# Antibody Fv design against an Alicyclobacillus XRE-family regulator

## Sequences and site

Target, an XRE-family transcriptional regulator from Alicyclobacillus: MLQSRLREARIAKNMKPSDVAKAVGITERAYRYIEAGERVPSLETAIKLEQVLGIPPRELLVQSNSTSEPGSEQGEHTA

Starting antibody Fv: VH: QVQLVQSGAEVKKPGASVKVSCRASGYTSLGLSRHWVRQAPGQGLEWMGWSNGITGLTNYTQKFQGRVTLTTDTSINTAYMELSRLRPDDTAVYYCARQPYDGDDVVNFIPWGQGTLVTVSS VL: QSVLTQPPSASGSPGQSVTISCTGTSNDFGFGDYLSWYQHHPGKAPKLMIYEVSKRPSGVPDRFSGSKSGNTASLTVSGLQAEDEADYYCNSDTGGNGSVFGGGTKLTVL

Computed backbone of the complex, before any changes:
Amino acid sequence: MLQSRLREARIAKNMKPSDVAKAVGITERAYRYIEAGERVPSLETAIKLEQVLGIPPRELLVQSNSTSEPGSEQGEHTA
Amino acid sequence: QVQLVQSGAEVKKPGASVKVSCRASGYTSLGLSRHWVRQAPGQGLEWMGWSNGITGLTNYTQKFQGRVTLTTDTSINTAYMELSRLRPDDTAVYYCARQPYDGDDVVNFIPWGQGTLVTVSS
Amino acid sequence: QSVLTQPPSASGSPGQSVTISCTGTSNDFGFGDYLSWYQHHPGKAPKLMIYEVSKRPSGVPDRFSGSKSGNTASLTVSGLQAEDEADYYCNSDTGGNGSVFGGGTKLTVL
């Protein structure tokens, strides 16, 4: 099972996924997908998650192993 | 408008490995998650897992632990499912699928790849 | 097996209506709001017919409808046509930690 830093922070604050989703203003399903790393949150959501859970947006938007590949793919879906 | 094109059918012997590719065409969200679903003959659809090339994360059912490797090459918009130590009951059509990116929410599996038949026989 | 239970088969004559059920457990997170239905013709990819219990994607005719009551969701196909003969799967998505398909229902158009 894969875990994100979000899950660890949430559990440390004794919060349910629904509590975080409500505090951030997204659906619980959306939060669960973001926590699992199935998708990357929007910048607005990432900022709110930092306010609630203390995780910097950089950690939510990139989880690469820091290889020398050109890996700045974060903006490709912003049409 | 995104299309998923999978690699061709494979015939393998028990104990071998297979690597199925799933290339996405179309705009932008091509490095996002890809899900894998299979269907054995006479059976229903079985979800296997997902990978995300941007987050570098994967998730898969415990049934495939130690045998499945899900990877993504974002430079060519392609996800891969590799299944090792093949058994005859791994014979199935393997599909890849996406869940569209709609703000922060998830919709359901659309689109799907055309499917890849993997036959495992001695 | 799946935690979502469907009848293995259903049938109806052209022009009639058929309802296919999908029963989950009371603790299925995605069942209430995130249940979907897929149509699967042999040799083709599955096609999304209904999402979020009752919503139709663009291009799906309104003779396909979905509903739920308690832990049972229903897909109703009205005005049956020969091309509706297929396997139908319900699906519950739990938010990135797994997806569950029902066992499938073979719909026969008599």

The site centers on a target helix bearing Arg29, Arg32, Tyr33 and Ala36, and the following loop from Gly37 to Ser42. Initially, the heavy chain covers the loop, while the light chain lies against the helix. Numbering is sequential along each chain rather than by an antibody convention.

Every structure and binding outcome here is computed, not measured. Each candidate is compared with the parent, the best design so far.

## Contacts along the helix and loop

Our model estimates that light-chain Tyr34→His with Gly95→Lys diminishes binding. In the parent, Tyr34 rests against target Arg29, and Gly95 only grazes the helix. A smaller ring may cover the arginine less well, but the candidate cannot be placed reliably, so its contacts are unknown.

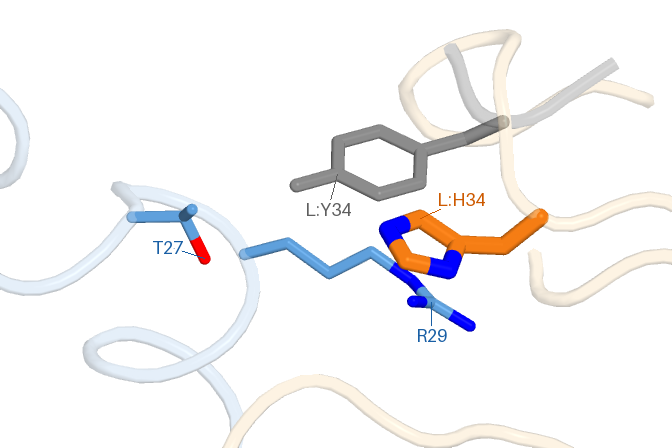
Light-chain Tyr34→His near target Thr27 and Arg29, with the old side chain gray, the new one orange and target residues blue. Only one of the repeated predictions is pictured each time, with dashes for its possible hydrogen bonds; only those that persist from model to model count as bonds in the text.

The heavy-chain Thr28→Lys, Thr55→Tyr variant is predicted to bind much worse, with no dependable pose. Thr28 has no lasting contact, whereas Thr55 sits against target Gly37 and hydrogen-bonds to its backbone. Tyrosine may be too long to reproduce that close approach.

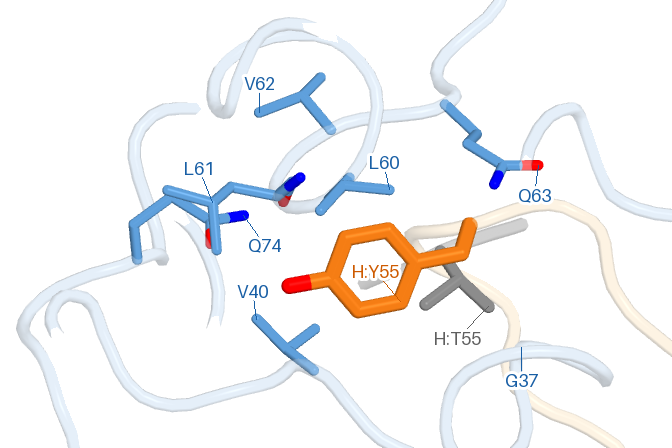
Heavy-chain Thr55→Tyr laid onto the parent's pose, near target Gly37, Val40 and Leu60 to Gln63.

Introducing heavy-chain Ile54→Phe, Asn59→Lys and Val106→Ala greatly decreases predicted affinity and leaves the pose uncertain. Ile54 touches target Val40, and Asn59 makes no stable contact. Val106 lies against target Tyr33 and Arg39 and bonds to Arg29 through its backbone. Alanine could keep that bond but offers less nonpolar surface, one possible cost.

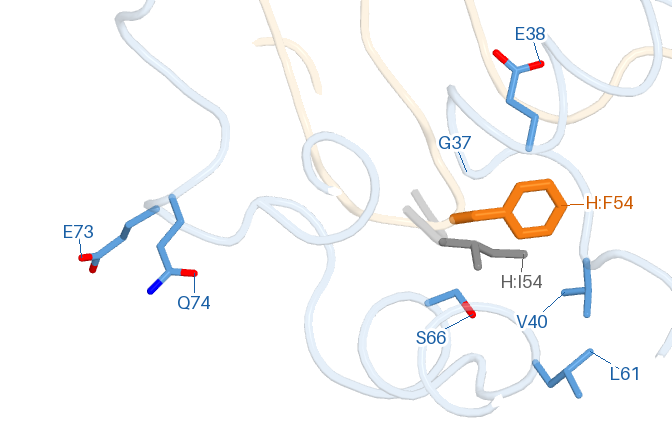
Heavy-chain Ile54→Phe near target Gly37, Glu38, Val40 and Leu61.

We estimate that heavy-chain Ser33→Arg with light-chain Asp93→Asn sharply diminishes binding. The parent's Ser33 hydrogen-bonds to target Glu38, and its Asp93 to target Tyr33. Arginine complements glutamate in charge but may not fit a serine's space, while asparagine removes a negative charge facing an arginine-rich helix. No reliable pose is available to test either idea.

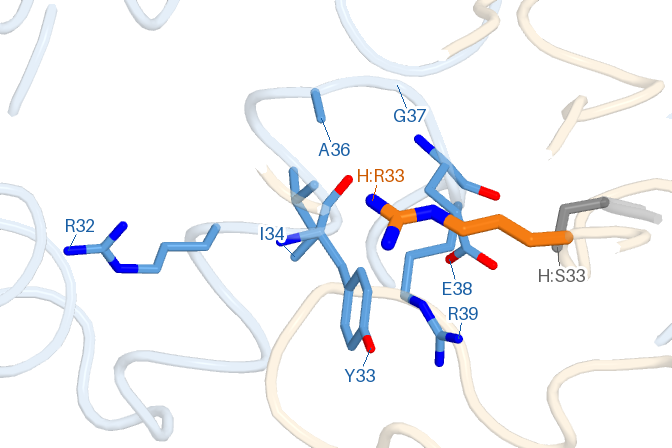
Heavy-chain Ser33→Arg laid onto the parent's pose, near target Tyr33, Glu38 and Arg39.

The light-chain Phe29→Lys, Asp93→Met variant is also expected to bind far worse, and its placement is unresolved. Phe29 covers target Glu28 and Arg32, so lysine would bring positive charge near an arginine. Methionine lacks the carboxylate with which Asp93 bonds to target Tyr33.

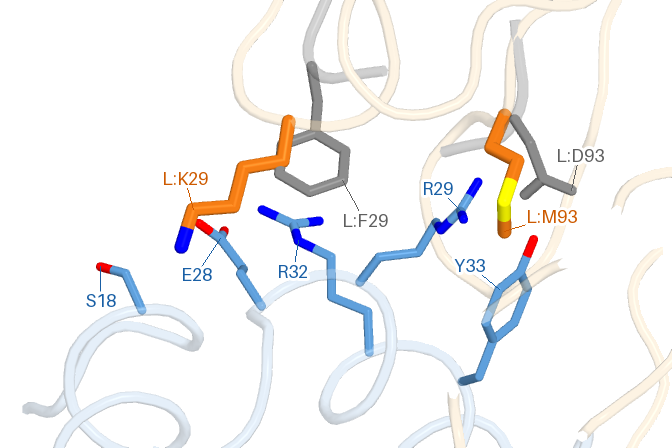
Light-chain Asp93→Met and Phe29→Lys laid onto the parent's pose, near target Glu28, Arg29, Arg32 and Tyr33.

Introducing heavy-chain Ser29→Gly and Leu57→Tyr with light-chain Gly95→Asn lowers predicted affinity, without a trustworthy pose. Of the original residues, only Leu57 is firmly engaged, against target Leu2 and Gly37. An aromatic ring may crowd this spot, though the glycine changes could also alter loop shape.

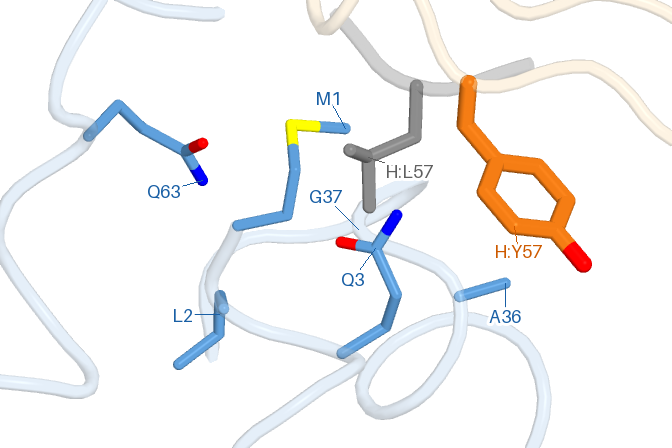
Heavy-chain Leu57→Tyr near target Leu2, Gln3, Ala36 and Gly37.

Our model estimates that heavy-chain Ile54→Leu and Tyr101→Ile, with light-chain Glu52→Asp, weaken binding. Ile54 meets target Val40, and Glu52 has no steady partner. Tyr101 lies against target Arg39 and hydrogen-bonds to the Val40 backbone. Isoleucine offers neither ring nor hydroxyl, a plausible cost, although the new pose is uncertain.

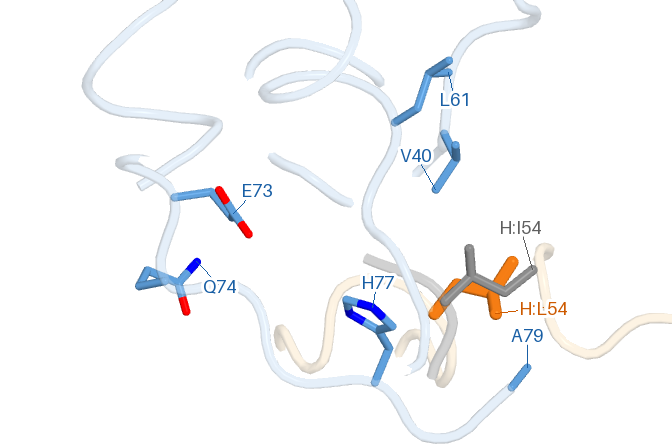
Heavy-chain Ile54→Leu near target Val40 and Leu61.

## Heavy-chain loops around Glu38 and the CDR3 pair

The heavy-chain Asn52→Leu, Pro100→Asp variant is predicted to bind far worse and cannot be positioned with confidence. Asn52 hydrogen-bonds to the backbone of target Glu38, which a leucine side chain cannot do. Pro100 only brushes target Arg39, but its rigidity may help shape CDR-H3.

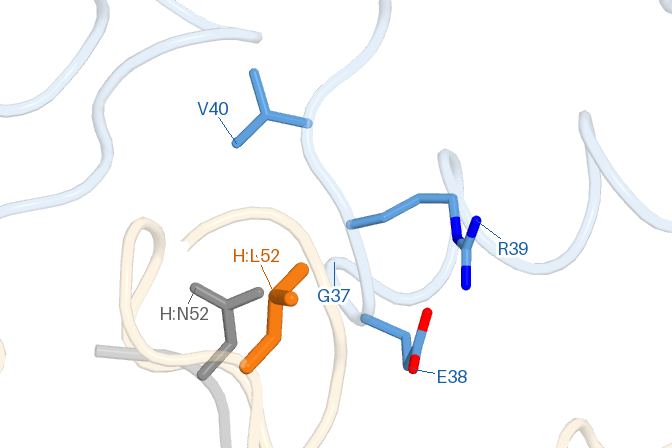
Heavy-chain Asn52→Leu laid onto the parent's pose, near target Gly37 to Val40.

Introducing heavy-chain Ser29→Gly and Ser33→Gly strongly reduces predicted affinity, again with no settled pose. Ser29 makes no lasting contact, but Ser33 loses the hydroxyl suited to bonding with target Glu38. Both swaps may also loosen CDR-H1.

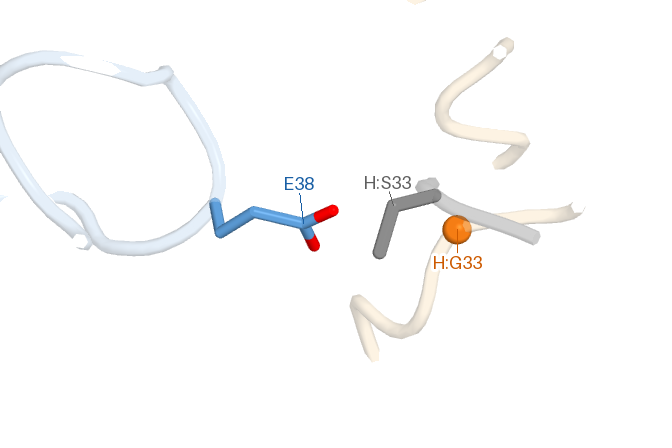
Heavy-chain Ser33→Gly beside target Glu38.

We estimate that heavy-chain Gln99→Val with light-chain Asn97→Val boosts binding. Gln99 only skims target Tyr33, Glu38 and Arg39, and its replacement has no steady contact. Light-chain Val97, unlike the asparagine, settles against target Tyr33 and Ala36, a nonpolar patch that suits valine. That may explain the gain, although the swaps are not separated. The pose shifts, and heavy-chain Asp104 stops packing against target Thr45. This candidate becomes the parent.

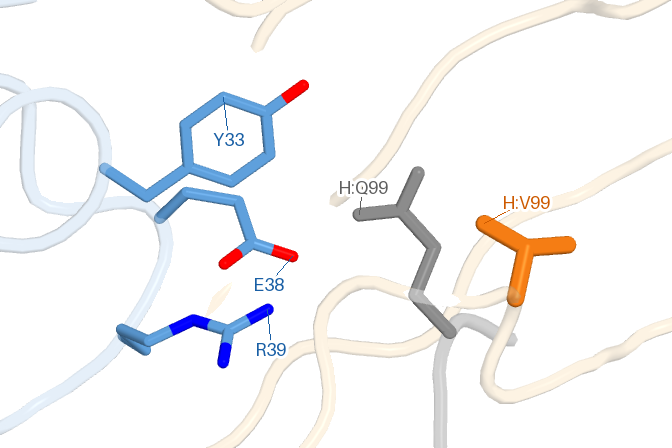
Heavy-chain Gln99→Val near target Tyr33, Glu38 and Arg39.

The heavy-chain Leu32→Gln, Trp50→Leu, Asn52→Tyr variant is expected to bind much worse, with an unresolved pose. In the current parent, Leu32 touches target Arg39, Trp50 covers Gly37 and Glu38, and Asn52 bonds to the Glu38 backbone. Shrinking the broad ring while enlarging its polar neighbor probably spoils the fit to this loop.

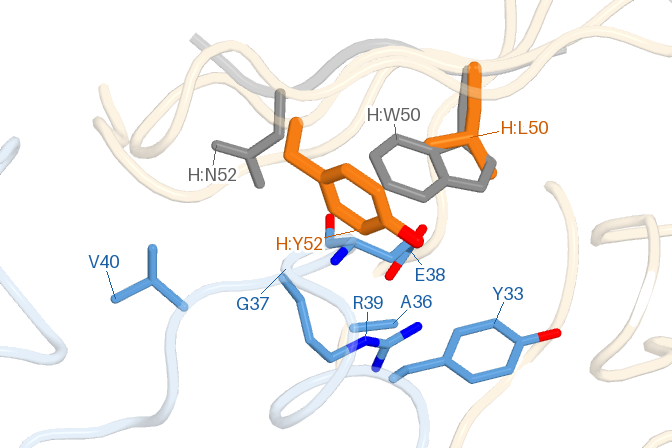
Heavy-chain Asn52→Tyr and Trp50→Leu laid onto the parent's pose, near target Ala36 to Val40.

Introducing heavy-chain Leu32→Tyr and Asp102→Leu with light-chain Gly98→Asp leaves predicted affinity about unchanged. The pose shifts, and Leu32's contact with target Arg39 disappears, as does Asp102's marginal one. None of the new residues engages the target steadily, suggesting that these positions contribute little directly. The parent is retained.

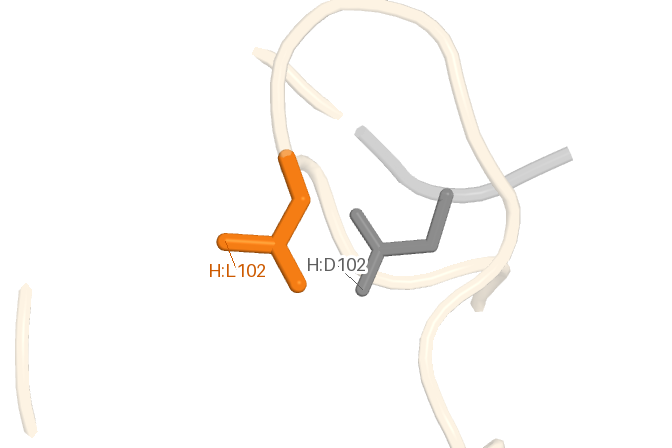
Heavy-chain Asp102→Leu with the parent laid onto the new pose, and no target residue close enough to draw.

## The rim of the site and the target's arginines

Our model estimates that heavy-chain Leu57→Ala and Val106→Pro, with light-chain Gly95→Lys, greatly boost binding. Ala57 keeps leucine's contact with target Gly37. Val106 and Gly95 have no steady contacts in the current parent, but both replacements do. Pro106 lies against target Arg29 and Tyr33 and bonds to Arg29 through its backbone, perhaps because the ring holds its carbonyl in place. Lys95 runs against target Arg32 and likewise makes a backbone hydrogen bond.

As the pose shifts, heavy-chain Asp104 gains a salt bridge and a backbone hydrogen bond with target Arg39, and light-chain Phe31 meets Arg29. No swap can take sole credit, and Gly95→Lys also appears in the earlier, weaker candidate with light-chain Tyr34→His, so its value may depend on context. This candidate becomes the parent.

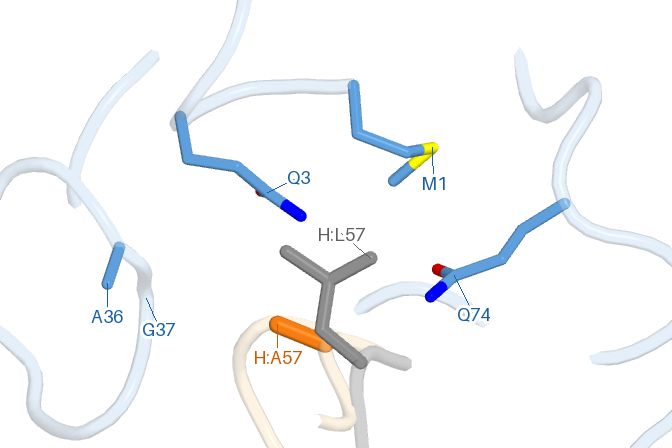
Heavy-chain Leu57→Ala near target Met1, Gln3, Ala36 and Gly37.

The heavy-chain Gly53→Ala, light-chain Thr94→Asp variant is predicted to bind worse. Gly53 only grazes target Gln63, Thr94 has no steady contact, and neither replacement finds one. The cost appears indirect: the pose moves, heavy-chain Asp104 loses its salt bridge and backbone bond with target Arg39, and light-chain Lys95 loses its bond to Arg32.

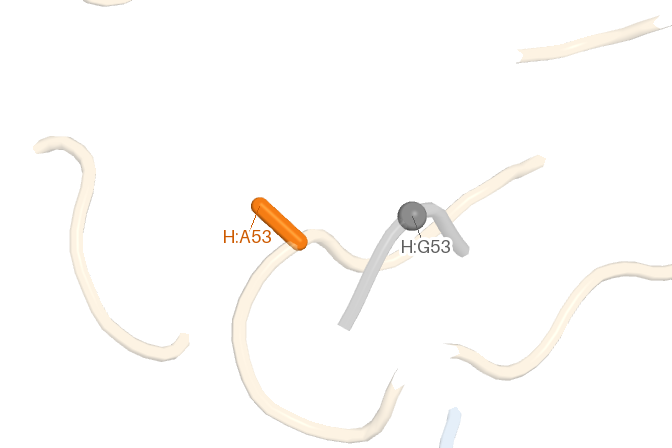
Heavy-chain Gly53→Ala, with no target residue close enough to draw.

Introducing heavy-chain Trp50→Tyr and Asp105→His with light-chain Asp93→Met sharply decreases predicted affinity and gives no reliable pose. Trp50 spans target Ala36 to Glu38, and Asp105 hydrogen-bonds to Thr27. Asp93 now forms a salt bridge with target Arg29 besides its bond to Tyr33. Lost negative charge and a smaller ring could both contribute.

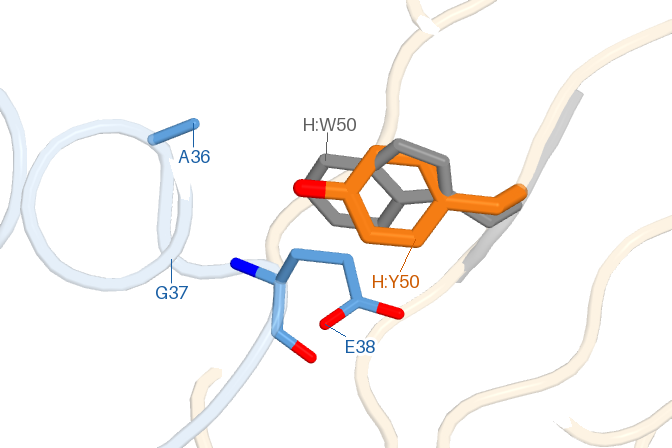
Heavy-chain Trp50→Tyr laid onto the parent's pose, near target Ala36, Gly37 and Glu38.

We estimate that heavy-chain Asn52→Lys and Asp104→Tyr, with light-chain Tyr34→Arg, greatly diminish binding. Asn52 holds the target Glu38 backbone, Asp104 pairs with Arg39 and bonds to Thr45, and Tyr34 rests on Arg29. The new pose is uncertain, but the swaps remove a salt-bridging group and would set one arginine against another, both likely penalties.

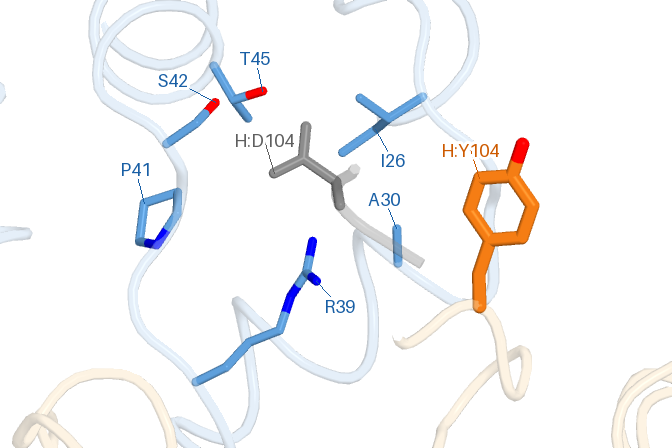
Heavy-chain Asp104→Tyr laid onto the parent's pose, near target Arg39, Pro41, Ser42 and Thr45.

The heavy-chain Asn52→His, Gly56→Ser, light-chain Asp93→Val variant is expected to bind far worse, without a credible pose. Gly56 has no lasting contact. Histidine can hydrogen-bond but may not match asparagine's geometry at the target Glu38 backbone, and valine cannot supply Asp93's polar bonds to target Arg29 and Tyr33.

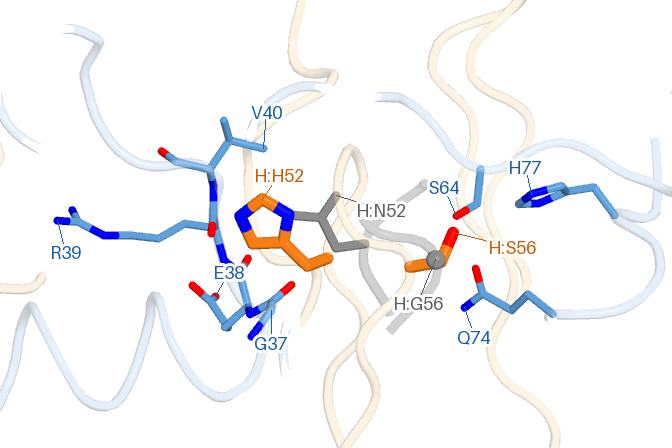
Heavy-chain Asn52→His and Gly56→Ser laid onto the parent's pose, near target Gly37 to Val40.

## The resulting interface

The best design carries heavy-chain Leu57→Ala, Gln99→Val and Val106→Pro with light-chain Gly95→Lys and Asn97→Val. It is predicted to bind far better than the start, and its modeled interface is moderately confident.

Final Fv: VH: QVQLVQSGAEVKKPGASVKVSCRASGYTSLGLSRHWVRQAPGQGLEWMGWSNGITGATNYTQKFQGRVTLTTDTSINTAYMELSRLRPDDTAVYYCARVPYDGDDPVNFIPWGQGTLVTVSS VL: QSVLTQPPSASGSPGQSVTISCTGTSNDFGFGDYLSWYQHHPGKAPKLMIYEVSKRPSGVPDRFSGSKSGNTASLTVSGLQAEDEADYYCNSDTKGVGSVFGGGTKLTVL

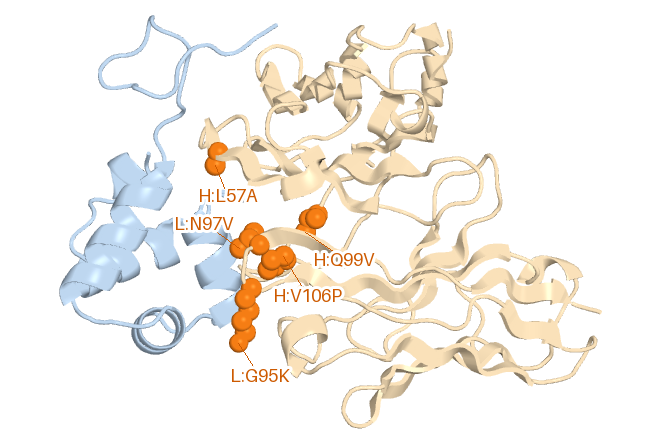
The final complex, with the target pale blue, the binder pale orange and side chains that differ from the start as orange spheres.

Because swaps are always tested in groups, preferences at single positions are inferences. At the target's Gly37–Glu38 loop, the predictions favor compact polar side chains beside a broad ring: heavy-chain Ser33, His35, Asn52 and Thr55 supply hydrogen bonds, and Trp50 supplies cover. Heavy-chain Tyr101 also bonds to Glu38 and lies against Arg39, Ile54 meets Val40, and alanine suffices at position 57.

At the target's arginines, the predictions favor carboxylates, with light-chain Asp93 for Arg29 and heavy-chain Asp104 for Arg39. Backbone bonds from heavy-chain Pro106 and Val107 and light-chain Lys95 reinforce the hold on the helix, as do the rings of light-chain Phe31 and Tyr34. The target's Tyr33–Ala36 patch suits a small hydrophobic residue such as light-chain Val97.

The predictions argue against replacing heavy-chain Ser33, Trp50 or Asn52, removing the paired aspartates, or adding bulk beside target Gly37. They also favor caution at heavy-chain Gly53 and light-chain Thr94, where changes that make no contact themselves accompany the loss of bonds elsewhere.